Substitutions in an antibody Fv directed at tungsten formylmethanofuran dehydrogenase

The target, tungsten formylmethanofuran dehydrogenase from Bacillaceae (possibly a single domain of it): MRAFIVVNDDLCKGCEICVATCPTDTLSIAKEPNKKGYYPAIQHAPDQCTGCRQCALMCPEVAIKVIVEK

The starting Fv, with its heavy chain (HC) and light chain (LC) each numbered sequentially: VH: QVQLVQSGAEVKKPGSSVKVSCKASGGNFSLYRISWVRQAPGQGLEWMGGILFLFGMANYAQKFQGRVTITADESTSTAYMELSSLRSEDTAVYYCARFPRHGEYPPGHSEYYKGIWGQGTTVTVSS VL: QSALTQPASVSASPGQSITISCTGTSSDVGRLYFVSWYQQHPGKAPKLLIFDDDERQSGVSHRFSGSKSGNTASLTISGLQAEDEADYYCASPAGDGPAVFGTGTKVTVL

In silico complex, binder last:
Amino acid sequence: MRAFIVVNDDLCKGCEICVATCPTDTLSIAKEPNKKGYYPAIQHAPDQCTGCRQCALMCPEVAIKVIVEK
Amino acid sequence: QVQLVQSGAEVKKPGSSVKVSCKASGGNFSLYRISWVRQAPGQGLEWMGGILFLFGMANYAQKFQGRVTITADESTSTAYMELSSLRSEDTAVYYCARFPRHGEYPPGHSEYYKGIWGQGTTVTVSS
Amino acid sequence: QSALTQPASVSASPGQSITISCTGTSSDVGRLYFVSWYQQHPGKAPKLLIFDDDERQSGVSHRFSGSKSGNTASLTISGLQAEDEADYYCASPAGDGPAVFGTGTKVTVL
């Protein structure tokens, strides 16, 4: 099973809730801002993603999609 | 300067419960996950569970599921761990800790991701 | 599925260098990602030394260094001193849950 996330860069405002929620620490914050000046979430360690969807569920901007492949 | 300060030592009888507090100070802890780790005498570190302050979301090691309850009060920046149905093998030092977050972060974000530990709370269960 | 494997003890004389290994317990479960190292003196809380495999926490002596290769992480203490006598633990995020700790290593300075 393989899981990873896709962040909508245009919607993310860099609140870091998803980083704090990830149980296996797969998310961090980009070094470069998006066009609105926010540092969006990125998945720096997709191999550790469990597909739990907590990051997407907690995202106030609905900027995260979780992809789970078998 | 970030600190985790725990409540004092406890002596308990088998079958009772203990509730240990962990007060966070010196920073914004709403996005922190606080973990509880115990260490029996002469033994290693054992993760029990943790909580994210912002939403009060707790998770537990399977070994402790049903006996441990972890809560948080964001307004006082205090986490709590309650262990019920105490046995003599629950005699240990109980720590609260924030583990480091990994990966690269923009300037000004990384200082909140470093690990810190409370001083520990000794719980003795004896009959 | 539980602890990361460390040697139970390591000893050396003052001024020598030692290396403590930290290895996963199986190829599928014991996979190491971002390793942290903790020092614990008797009666004290663990103290973070190394995080993110090889980054020193602020205030930690440069005599401590971390590395990782494959499924094994290492902590090296160079110029061993009496105050380095302590227990040392590695930790890593687990693929199926929260952090997992190593079995611990007692370092004795002879």

All structures and binding outcomes described here were computed rather than measured.

1. The binder carrying LC G95L, in CDR-L3, was predicted to match the starting design in binding. Gly95 only grazed target Thr24 and Thr50, and leucine did the same. The added side chain apparently found little to pack against, and it was not retained.

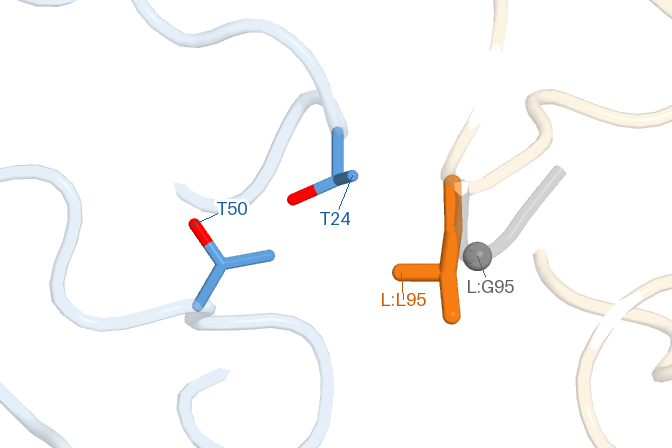
LC G95L near target Thr24 and Thr50, with the old binder laid onto the new pose (old side chain gray, new orange, target residues blue). Dashes in these pictures mark polar contacts in a single prediction; the text counts only contacts that most of the models share.

2. HC P106F and HC Y113H, evaluated together in CDR-H3, hurt predicted binding. Pro106 had packed against target Ile29 and Tyr39, while Tyr113 had hydrogen-bonded to target Glu16. The variant could not be placed reliably and was discarded. Losing proline's rigidity or tyrosine's reach may have mattered, but the two effects could not be separated.

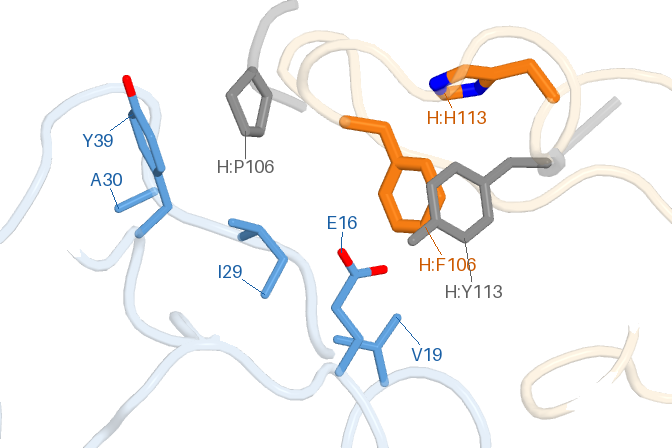
HC P106F and Y113H laid onto the earlier pose, with target Glu16, Ile29 and Tyr39.

3. With HC R33F, in CDR-H1, recognition of the target was expected to deteriorate. Arg33 had donated a hydrogen bond to the backbone of target Ala20, which a phenylalanine side chain cannot do. That loss was a plausible cause, although the variant's pose was too uncertain to confirm it. Arginine stayed.

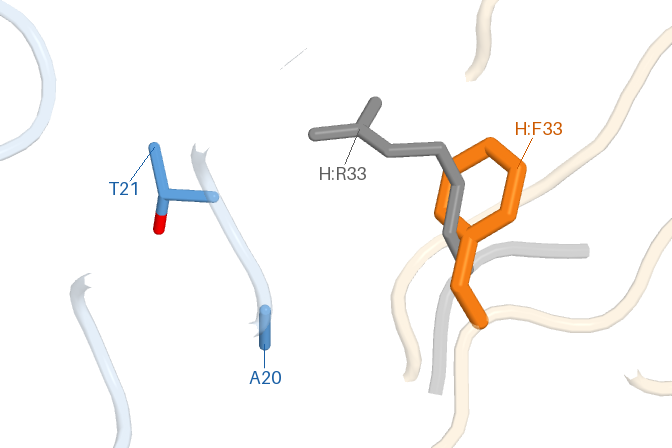
HC R33F beside target Ala20 and Thr21.

4. Checked in silico, HC L54F (CDR-H2) with HC R101T (CDR-H3) looked like a downgrade. Leu54 had rested on target Ile17, and Arg101 on target Val19 and Ala20, all in one helix. Phenylalanine might have crowded this surface, or threonine fallen short of it. No dependable pose emerged, and neither substitution was kept.

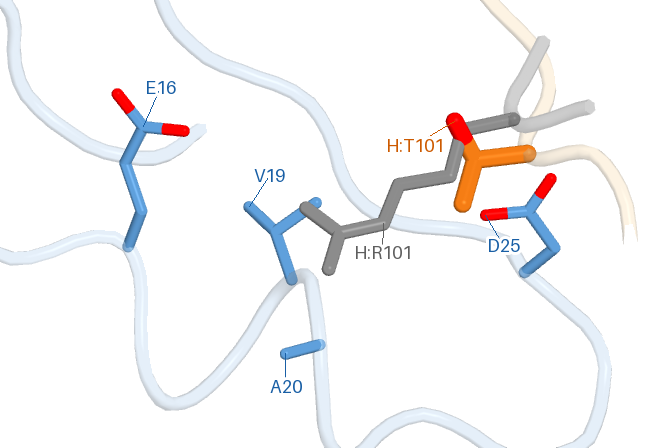
HC R101T with target Glu16, Val19, Ala20 and Asp25.

5. Introduced into CDR-H3, HC G103L produced a predicted loss in binding. Gly103 had made only glancing contact with target His44, and the variant's placement was unresolved. The loop may have needed glycine's small size or backbone freedom, and the starting design remained the best so far.

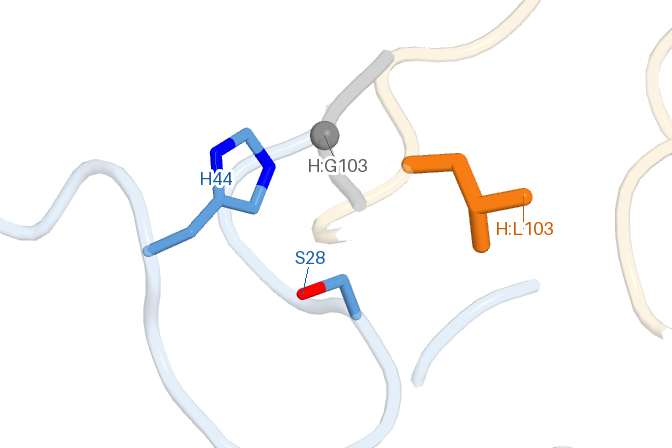
HC G103L laid onto the earlier pose, near target Ser28 and His44.

6. When LC F34Q was made in CDR-L1, the binder was predicted to bind better, and it became the best design so far. Phe34 had packed on target His44 and Ala45, whereas glutamine merely brushed His44. Elsewhere, HC Tyr112 replaced HC Leu31 in packing against target Glu16. These contacts did not readily explain the gain, though an amide may have suited the polar surroundings better than a ring.

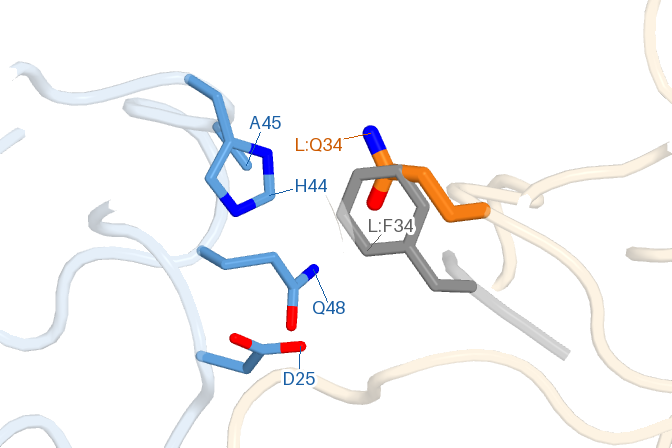
LC F34Q with target Asp25, His44, Ala45 and Gln48.

7. The binder carrying LC Y33Q, also in CDR-L1, underperformed the best design so far in modelled binding. Tyr33 had covered target Asp47 and Gln48, but glutamine retained only Gln48. New packing of LC Gln34 on target His44 evidently did not compensate. The broad ring appeared useful for spanning both residues, and tyrosine was kept.

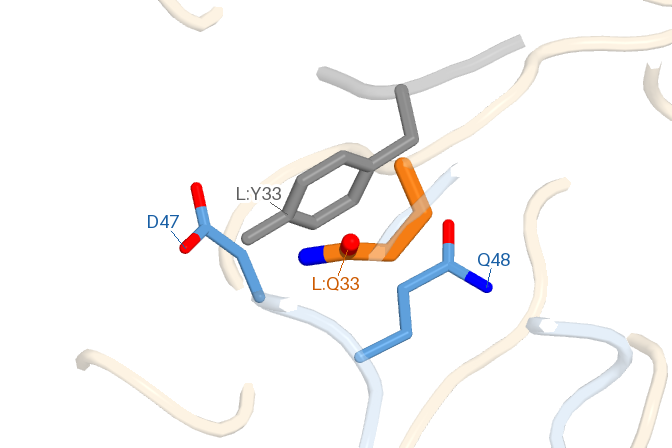
LC Y33Q against target Asp47 and Gln48.

8. HC R33W helped predicted binding and was carried forward. Arg33, by then hydrogen-bonded to the backbone of target Thr21, gave way to a tryptophan bonded to the backbone of target Ala20. HC Tyr105 gained packing on target Val19 and LC Gln34 a hydrogen bond to target Gln48, while HC Tyr112 lost its packing on target Glu16. Like arginine, and unlike the phenylalanine of trial 3, tryptophan has a side-chain NH. This suggested that the position needed a donor, with the rigid indole offering extra packing surface.

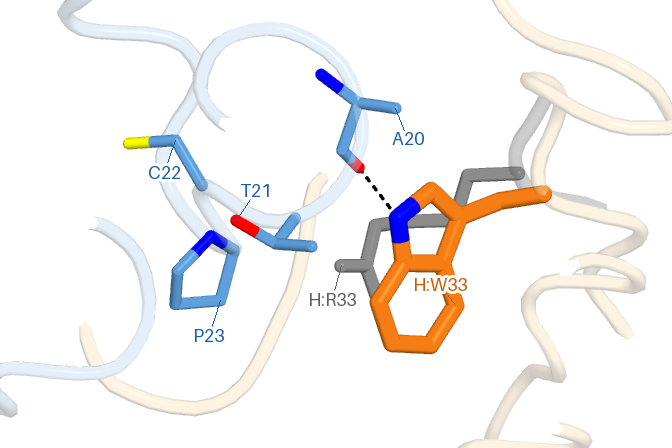
HC R33W beside target Ala20, Thr21, Cys22 and Pro23.

9. With HC E104P, in CDR-H3, recognition was expected to improve, and the substitution was adopted. Glu104 had packed on target Lys31 and hydrogen-bonded through its backbone to target Ser28, but its initial salt bridge to Lys31 was already absent. Proline preserved both remaining contacts, added a backbone-to-backbone hydrogen bond with target Ile29, and packed on target Ile42 and His44. HC Tyr112 also regained target Glu16. The ring probably held the loop in a shape that fitted the target's strand.

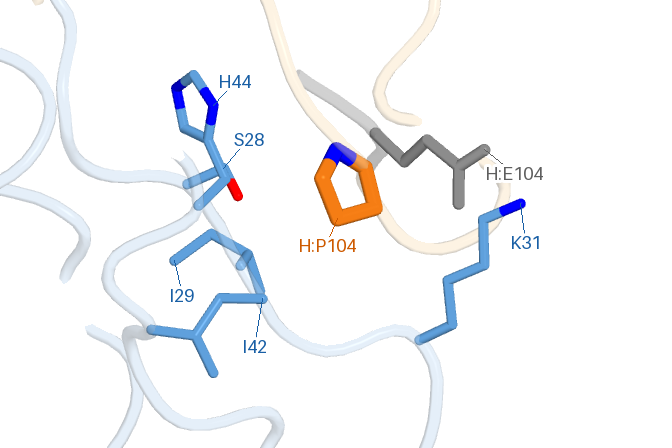
HC E104P with target Ser28, Ile29, Lys31, Ile42 and His44.

10. In silico, HC L52N in CDR-H2 looked like a severe downgrade. Leu52 had packed against target Ala20 and Thr21, whereas asparagine lost Thr21 and scarcely reached Ala20. The methyl groups of this helical patch probably offered little to a polar amide, and leucine was retained.

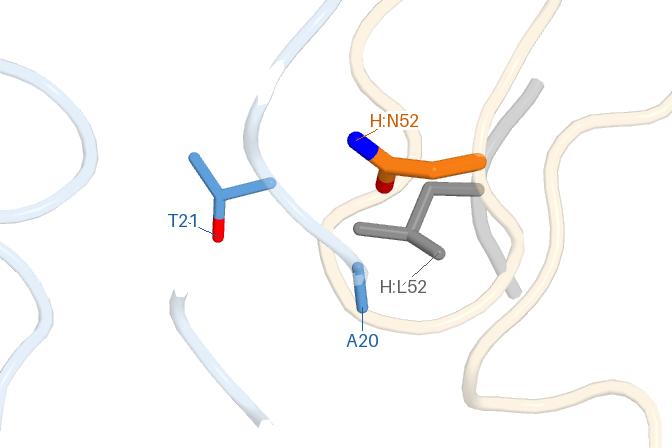
HC L52N facing target Ala20 and Thr21.

11. Introduced together, HC L31F (CDR-H1) and LC G95L produced a computed gain in binding, and both were carried forward. Phe31 kept leucine's contacts with target Ile17 and Ala20 and extended to target Glu16. LC Leu95 packed on target Gln48, where glycine had only skimmed target Thr24 and Thr50, and HC Met57 gained packing on target Gln54. Although G95L had been neutral in trial 1, the surrounding design had since changed, so the benefit could not be assigned to either larger side chain.

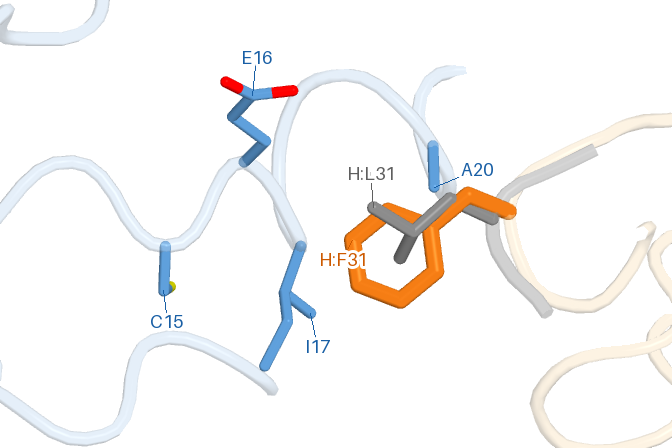
HC L31F with target Cys15, Glu16, Ile17 and Ala20.

12. When HC Y32H was made in CDR-H1, the binder was predicted to bind worse. Neither residue touched the target consistently, yet HC Trp33 lost packing on target Pro23, and HC Met57 on target Gln54. Tyr32 may have supported the contacting residues indirectly, and it was left in place.

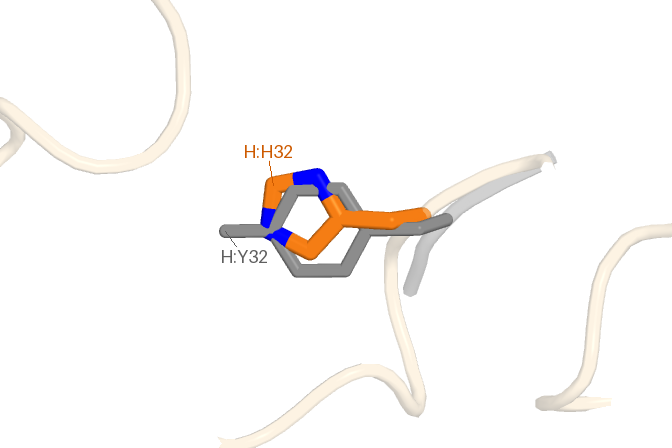
HC Y32H, with no target residue close enough to be drawn.

13. The binder carrying LC D28E, in CDR-L1, was computed to bind about as well as the best design so far. Neither side chain made lasting contact with the target, and the extra methylene left the charge unchanged, consistent with a neutral result. Aspartate stayed.

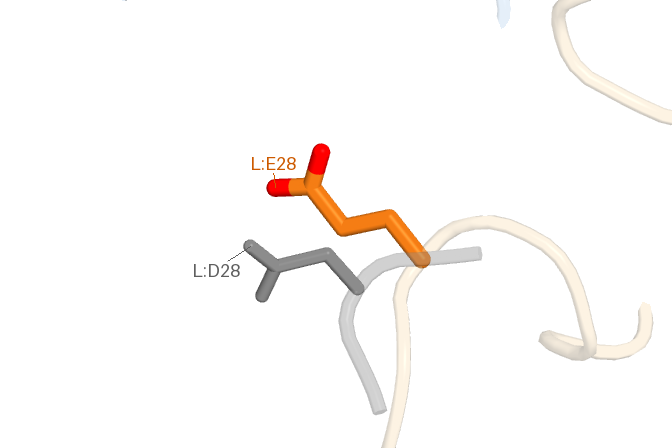
LC D28E, with no target residue close enough to be drawn.

14. HC Y105R, in CDR-H3, hurt predicted binding considerably and was rejected. Tyr105 had lain across target Val19, Ser28 and Ile29, while arginine only grazed target Ile29 and Lys31. HC Pro104 lost its backbone bond to Ile29, and HC Trp33 its packing on target Pro23. A flexible cation was probably a poor replacement for a flat ring on this largely nonpolar patch.

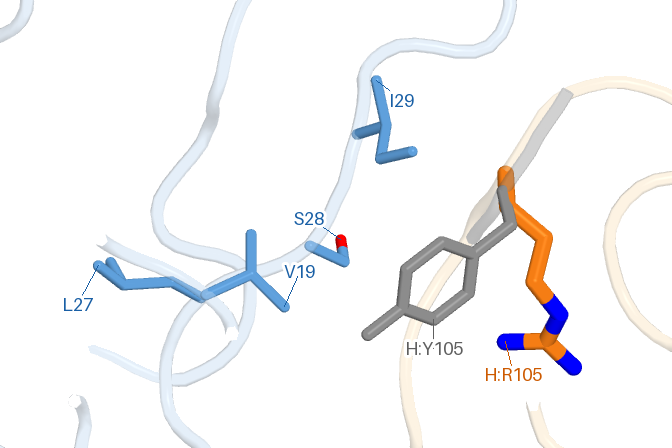
HC Y105R with target Val19, Leu27, Ser28 and Ile29.

15. With HC Y112R, also in CDR-H3, recognition was expected to deteriorate sharply. Tyr112 had hydrogen-bonded to target Glu16. Despite its complementary charge, arginine formed no salt bridge there and made only marginal contact with target Ile29. HC Arg101 and HC Pro104 lost their hydrogen bonds to the backbone of target Val19 and Ile29, respectively, and HC Tyr105 lost its packing on Val19. Tyrosine seemed to help organize the loop, and it was retained.

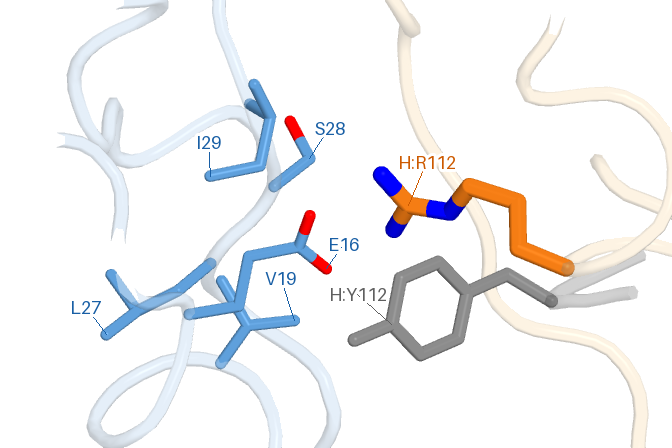
HC Y112R with target Glu16, Val19, Leu27, Ser28 and Ile29.

16. Checked computationally, HC G103N looked like a large downgrade and was discarded. Gly103 had lightly touched target Ser28 and His44, but asparagine made no stable contact. HC His102 lost its packing on target Asp25 and its backbone hydrogen bond to His44, and HC Phe55 slipped off target Thr21. New packing by HC Arg101, His102 and Pro104 on target Asp25, His44 and Ile29, respectively, did not offset this. As leucine had also fared poorly, the constraint was probably size or backbone geometry rather than polarity.

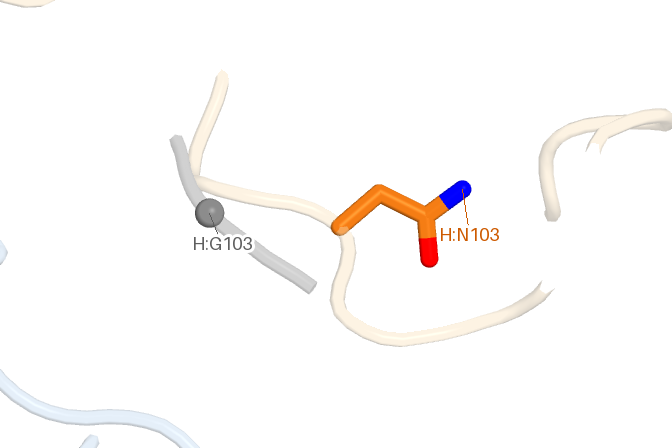
HC G103N, with the old binder laid onto the new pose and no target residue close enough to be drawn.

The best design overall came from trial 11 and combined HC L31F, R33W and E104P with LC F34Q and G95L. It was predicted to bind far better than the starting design, with a confidently modelled interface.

Its sequence was: VH: QVQLVQSGAEVKKPGSSVKVSCKASGGNFSFYWISWVRQAPGQGLEWMGGILFLFGMANYAQKFQGRVTITADESTSTAYMELSSLRSEDTAVYYCARFPRHGPYPPGHSEYYKGIWGQGTTVTVSS VL: QSALTQPASVSASPGQSITISCTGTSSDVGRLYQVSWYQQHPGKAPKLLIFDDDERQSGVSHRFSGSKSGNTASLTISGLQAEDEADYYCASPALDGPAVFGTGTKVTVL

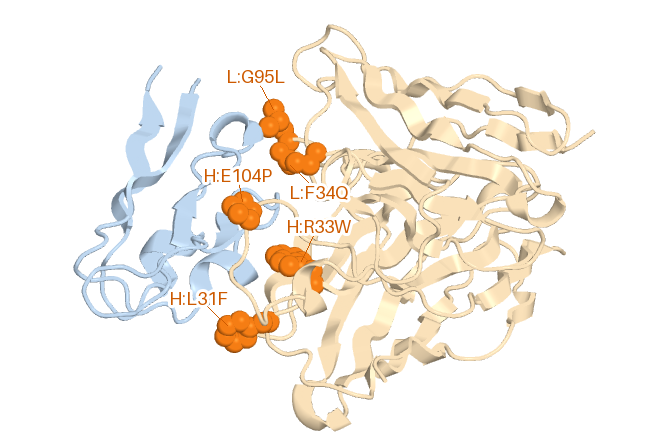
The final complex, with the target pale blue, the binder pale orange and the side chains that differ from the start as orange spheres.

The predictions favored a mostly hydrophobic cover for the target helix bearing Ile17, Ala20 and Thr21, supplied by HC Phe31, Leu52, Leu54, Phe55 and Met57. At HC position 33, they favored an aromatic side chain able to donate a hydrogen bond to the target backbone. Along the target strand at Ser28 and Ile29, they favored a CDR-H3 with glycine at 103, proline at 104 and tyrosine at 105. That loop was further anchored by HC Arg101 at target Val19, HC His102 at target Asp25 and His44, and HC Tyr112 at target Glu16. Around target Asp47 and Gln48, the preferred arrangement was the ring of LC Tyr33 beside the amide of LC Gln34, accompanied by LC Leu95 and a salt bridge from LC Arg31 to Asp47.

The predictions disfavored a small polar residue at HC 52, a ring without a donor at HC 33, either tested side chain at HC 103, and arginine in place of HC Tyr105 or Tyr112. They also argued for preserving HC Tyr32, even though it made no steady contact with the target.